Engineer: The target is the Importin N-terminal domain of Saccharomyces cerevisiae Exportin-1.

Target sequence: AQEILTKFQDNPDAWQKADQILQFSTNPQSKFIALSILDKLITRKWKLLPNDHRIGIRNFVVGMIIS

Starting minibinder sequence: SLALTRAVDSFVEEVDAAEEGIKDSIENSDSEDVVDFAKITYSVGEASKKVARKAKASGGEKKKVEAFNFAVFVFNLIYARYVAMVEEKKAANQ

Co-folded model of the target and the binder:
């Protein structure tokens, strides 16, 4: 059970889920939820992320600020 | 408003000051993790300053002030993670 839970916590797709939440939501609270997910991903998994995921995170965060 | 102008100018100064260390990481760090995150932090800082300046230029239009407040929050979050990453690398080199 802990091993399965750890695998979910180590999932590198979390930032993509944050992006999906923002795309489907028009309310301002979704931005803070997306940031919370992103913050955990950066804190826990930054060193594990391949370059294309890191570029995606950059575009996602900048996009949230601009939109 | 005078209060908005002061808040924007103070934030731009804060980001400009932070960018000195961020640029140093981009140019001089031997850690790909630090360099990549410093580039993100720089991009967020530049975007956040643009949003801040638009709020000031608008004379305090509600939507633009809300965007400014959000940009400040995002920059502070990302910058805190950048600082933590730099400090972790610095400790590892000792």

Analyst: The structures and outcomes we discuss are computed predictions, plausible but unconfirmed by measurement.

Engineer: The first round is S48I/V51W/F73Y. Binder Ser48 grazes target Ile65, Val51 rests against it, and Phe73 meets target Phe32 and Leu35. Would this variant improve on the start?

Analyst: No, a large predicted setback. No reliable bound arrangement emerges. The bigger side chains may crowd target Ile65, though no single substitution can be blamed.

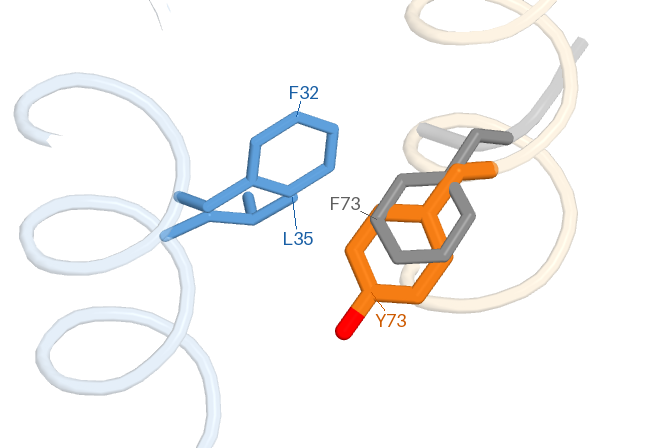
F73Y beside target Phe32 and Leu35, with the old side chain gray, the new one orange and target residues blue. Here and below, any dashes link polar atoms that lie close in one sampled model; the text follows the consensus of the predictions, so the two can differ.

Engineer: Binder Ser43 skims target Arg58 and Val62, while Leu77 lies against target Asp39. Does binding rise after S43A/L77M?

Analyst: No, predicted binding falls. Ala43 settles against target Arg58, and Met77 adds target Leu35, so the contacts don't explain the decline.

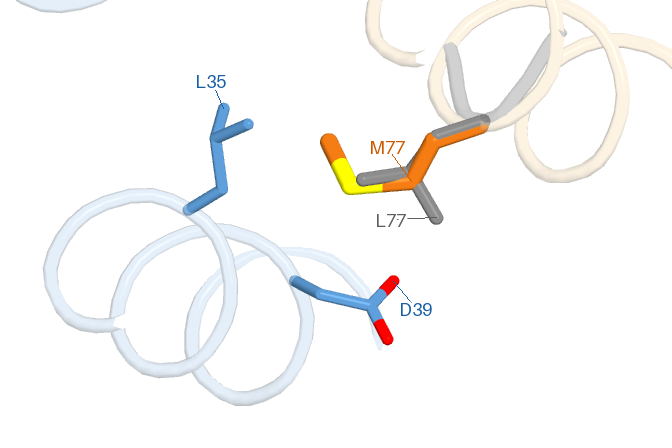
L77M with target Leu35 and Asp39.

Engineer: Binder Ile40 touches target Trp46 and Arg58. Arg81 forms a salt bridge with target Asp39, touches Ile42 and hydrogen-bonds to Thr43. Is binding better after I40F/R81N, or not?

Analyst: It's modelled as far worse. Phe40 trades target Trp46 for Val61. The shorter Asn81 hydrogen-bonds to target Asp39 and Thr43 but loses the salt bridge and Ile42. Reduced nonpolar packing may be the cost.

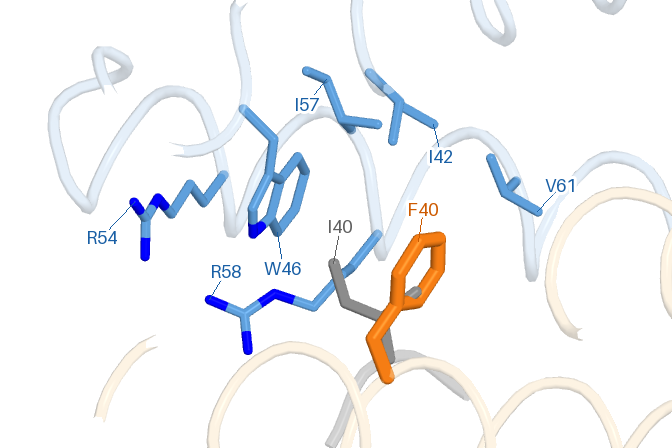
I40F among target Trp46, Arg58 and Val61.

Engineer: Binder Val44, in helix 2, contacts target Val61 and Ile65. Val74, in helix 3, contacts target Leu35 and Ile65. Is V44M/V74W expected to increase affinity?

Analyst: No, a large decrease is expected. The binder can't be placed with confidence, perhaps because this hydrophobic patch lacks room for both larger side chains.

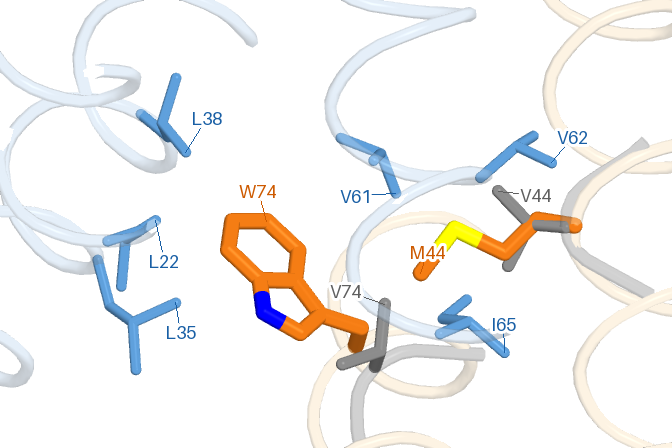
V44M/V74W near target Leu35, Val61 and Ile65.

Engineer: Binder Phe70 sits against target Lys31, Phe32, Leu35 and Met64, a helical turn from the binder's Val74. Any binding benefit from F70N/V74M?

Analyst: None, it's a major predicted liability, with no dependable docking. Small, polar asparagine probably can't replace the ring's broad packing, and methionine may add crowding.

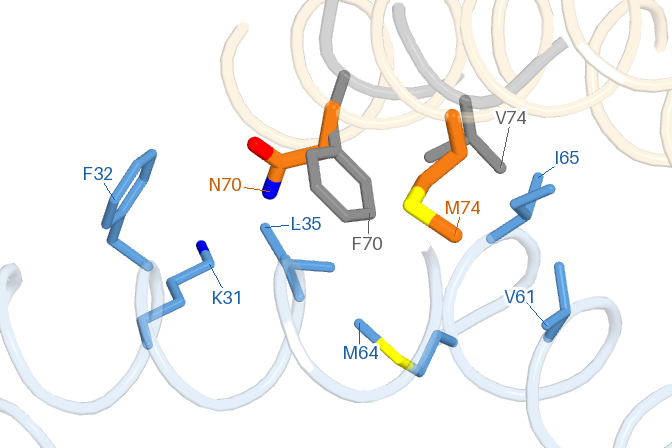
F70N/V74M with target Lys31, Phe32, Leu35, Met64 and Ile65.

Engineer: Binder Asp33 has a backbone hydrogen bond with target Trp46, touches Lys47 and pairs with Arg54. Binder Phe73 covers target Phe32 and Leu35, and binder Met85 meets target Trp46. Verdict on D33S/F73V/M85S?

Analyst: Strongly detrimental, as computed, and the new contacts are uncertain. Shortening all three side chains plausibly sacrifices both charge pairing and packing.

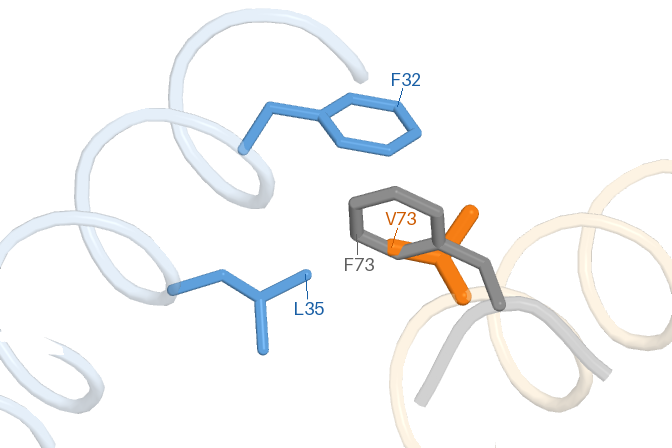
F73V beside target Phe32 and Leu35.

Engineer: Binder Asp36 forms a salt bridge with target Arg54, Phe37 leans on target Ile42 and Trp46, and Ser43 lies near target Arg58. Would swapping the running best for the D36Y/F37Y/S43Q variant improve our hit?

Analyst: No, a severe setback is predicted, without a trustworthy complex. Losing an acid and adding bulk along helix 2 may suit this arginine-bearing surface poorly.

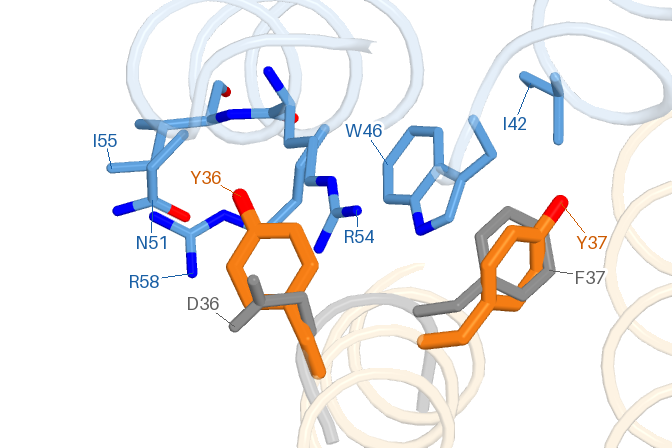
D36Y/F37Y near target Ile42, Trp46, Arg54 and Arg58.

Engineer: D36Q/F37L/S48V also replaces binder Asp36 and Phe37, along with Ser48 at the edge of target Ile65. Does binding rise?

Analyst: No, it falls sharply in the prediction. Gln36 hydrogen-bonds to target Asn51, Leu37 keeps the old ring's partners, and Val48 reaches target Ile65. However, target Arg54 loses its salt bridges to binder positions 33 and 36, which may outweigh those gains.

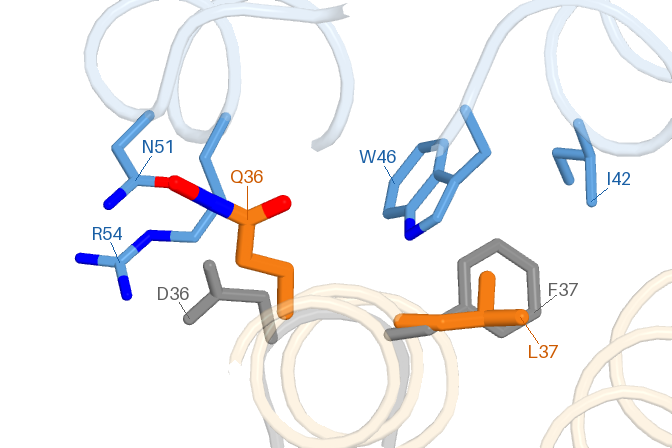
D36Q/F37L with target Ile42, Trp46, Asn51 and Arg54.

Engineer: Binder Asp36, Leu77 and Met85 face target Arg54, Asp39 and Trp46, respectively. Is binding better after D36V/L77R/M85E?

Analyst: No, it's predicted to be much worse, with no clear binding mode. Removing the acid while putting charges at two packing positions is a likely cause. The start remains the running best.

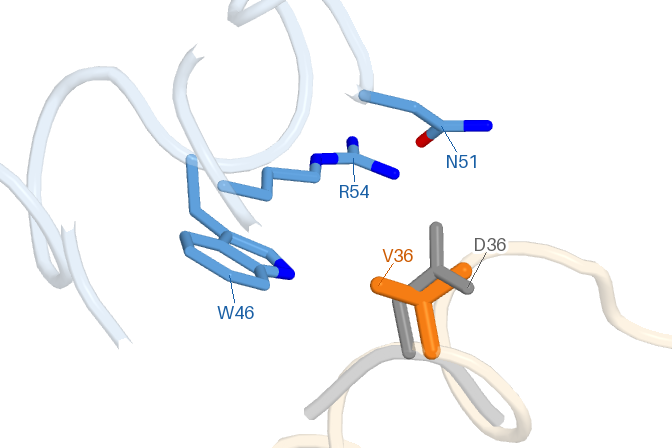
D36V beside target Trp46, Asn51 and Arg54.

Engineer: Binder Phe37 contacts target Ile42 and Trp46, while Arg81 engages target Asp39, Ile42 and Thr43. Is F37M/R81H expected to increase affinity?

Analyst: Yes, an increase is expected, and this becomes the running best. Flexible Met37 keeps both partners. His81 replaces the salt bridge to target Asp39 with a hydrogen bond and rests against Thr43 and Ile42, the latter a contact asparagine lacked. The pair may fit more comfortably, but neither earns the credit alone.

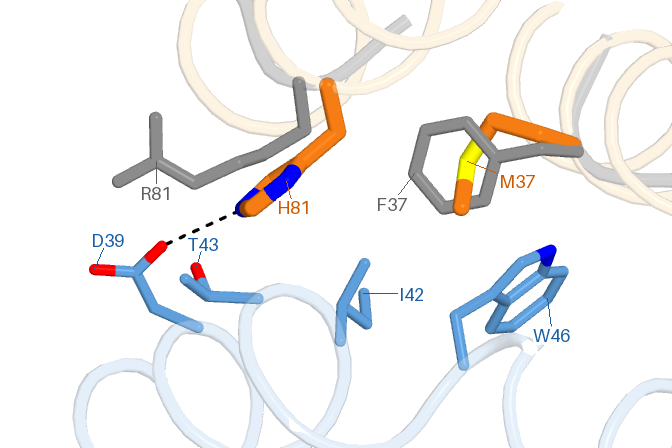
F37M/R81H with target Asp39, Ile42, Thr43 and Trp46.

Engineer: Binder Ser43 now rests on target Arg58, Phe73 on target Phe32 and Leu35, and Leu77 on target Asp39. Any binding benefit from S43A/F73K/L77M?

Analyst: Yes, a slight predicted benefit, so all three carry forward. Ala43 keeps target Arg58, Lys73 retains only target Phe32, and Met77 spans target Leu35, Leu38 and Asp39. Methionine may compensate as binder positions 70 and 73 release Leu35. Since S43A/L77M hurt the starting design, the difference could lie in Lys73 or the F37M/R81H background.

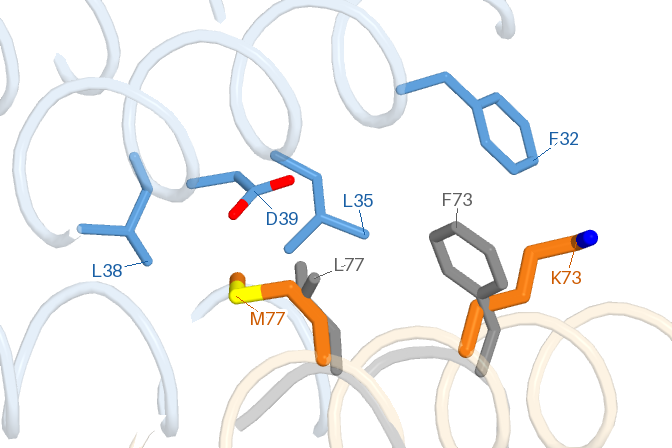
F73K/L77M near target Phe32, Leu35, Leu38 and Asp39.

Engineer: Binder Val74 touches target Leu35 and Ile65, Ala80 has no consistent partner, and Met85 meets target Trp46. Verdict on V74A/A80K/M85L?

Analyst: Slightly beneficial, as modelled, making it the running best. Ala74 and Leu85 preserve those contacts, and Lys80 forms a salt bridge with target Asp39. Binder Phe70 gains target Leu35 and Ile65, although Met37 loses target Ile42. The charge pair may help, and the smaller alanine may let the neighbouring ring settle in.

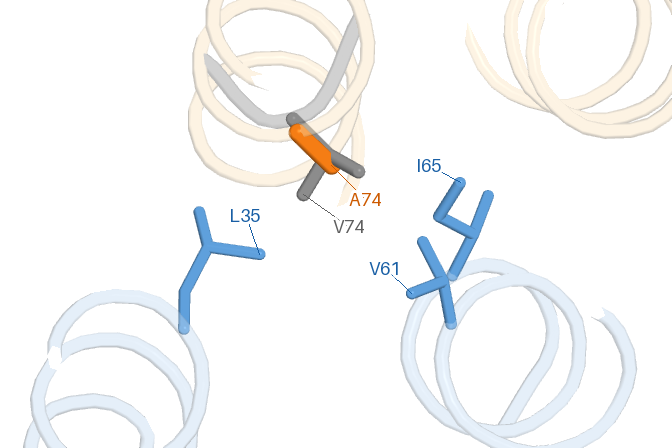
V74A with target Leu35, Val61 and Ile65.

Engineer: Binder Met37 and Ile40 share target Trp46, with Ile40 also on target Arg58. Met77 covers target Leu35, Leu38 and Asp39. Would swapping the running best for M37W/I40V/M77I be an improvement?

Analyst: No, a large predicted setback. Trp37 reaches target Ile42, Trp46, Arg54 and Ile57, but binder positions 33, 36 and 40 lose interactions with Trp46, including the backbone hydrogen bond. Ile77 also misses target Leu38. The bulky ring may displace its neighbours while the branched replacements reach less far.

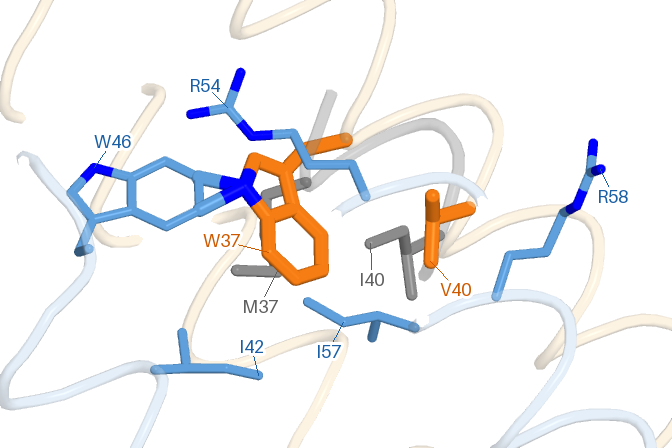
M37W/I40V among target Ile42, Trp46, Arg54, Ile57 and Arg58.

Engineer: Binder Leu2, in helix 1, has no lasting target contact, Glu32 brushes target Arg54, and Lys80 pairs with target Asp39. Does binding rise after L2N/E32K/K80S?

Analyst: No, predicted binding stays about flat, so the running best stands. Asn2 and Ser80 have no regular partners, Lys32 hydrogen-bonds to target Asn51, and binder Met37 regains target Ile42. Either these gains offset the lost salt bridge, or that bridge matters little.

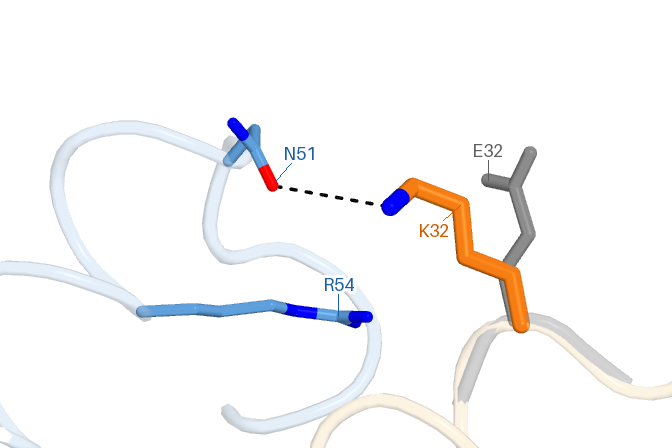
E32K beside target Asn51 and Arg54.

Engineer: Which design is best overall?

Analyst: The one carrying F37M/S43A/F73K/V74A/L77M/A80K/R81H/M85L. It is predicted to be far better than the start, with a confidently modelled interface.

Its sequence: SLALTRAVDSFVEEVDAAEEGIKDSIENSDSEDVVDMAKITYAVGEASKKVARKAKASGGEKKKVEAFNFAVKAFNMIYKHYVALVEEKKAANQ

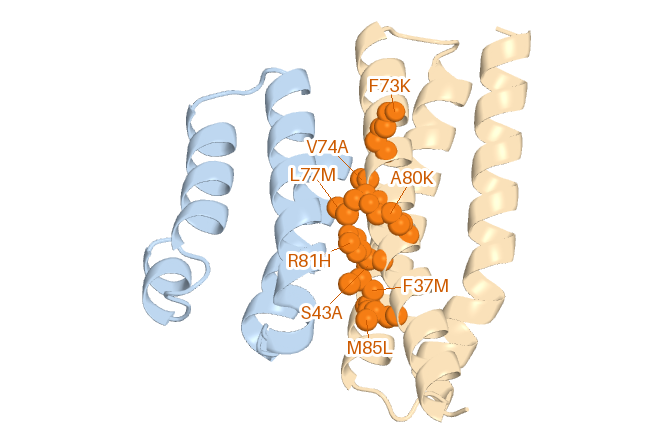
The whole final complex, with the target pale blue, the binder pale orange and side chains that differ from the start as orange spheres.

Engineer: What does this target want from a binder?

Analyst: On binder helix 2, the predictions favor aspartates at 33 and 36 for target Arg54, with medium-sized hydrophobic Met37 and Ile40 around target Trp46. Compact binder Val44 and Val51 suit the patch around target Ile65.

On helix 3, they favor aromatic Phe70, a small residue at 74 and, in this combination, flexible Met77, all around target Leu35. Binder His81 combines a hydrogen bond to target Asp39 with packing against Ile42. Nonpolar Leu85 covers target Trp46 and acidic Glu88 pairs with target Lys47, while binder Lys80 appears replaceable.

The predictions argue against bulk at binder positions 44, 51 and 74, removing the aspartates or Phe70, and loosening the hold on target Trp46. Because the substitutions come in groups, each single-position preference remains an inference.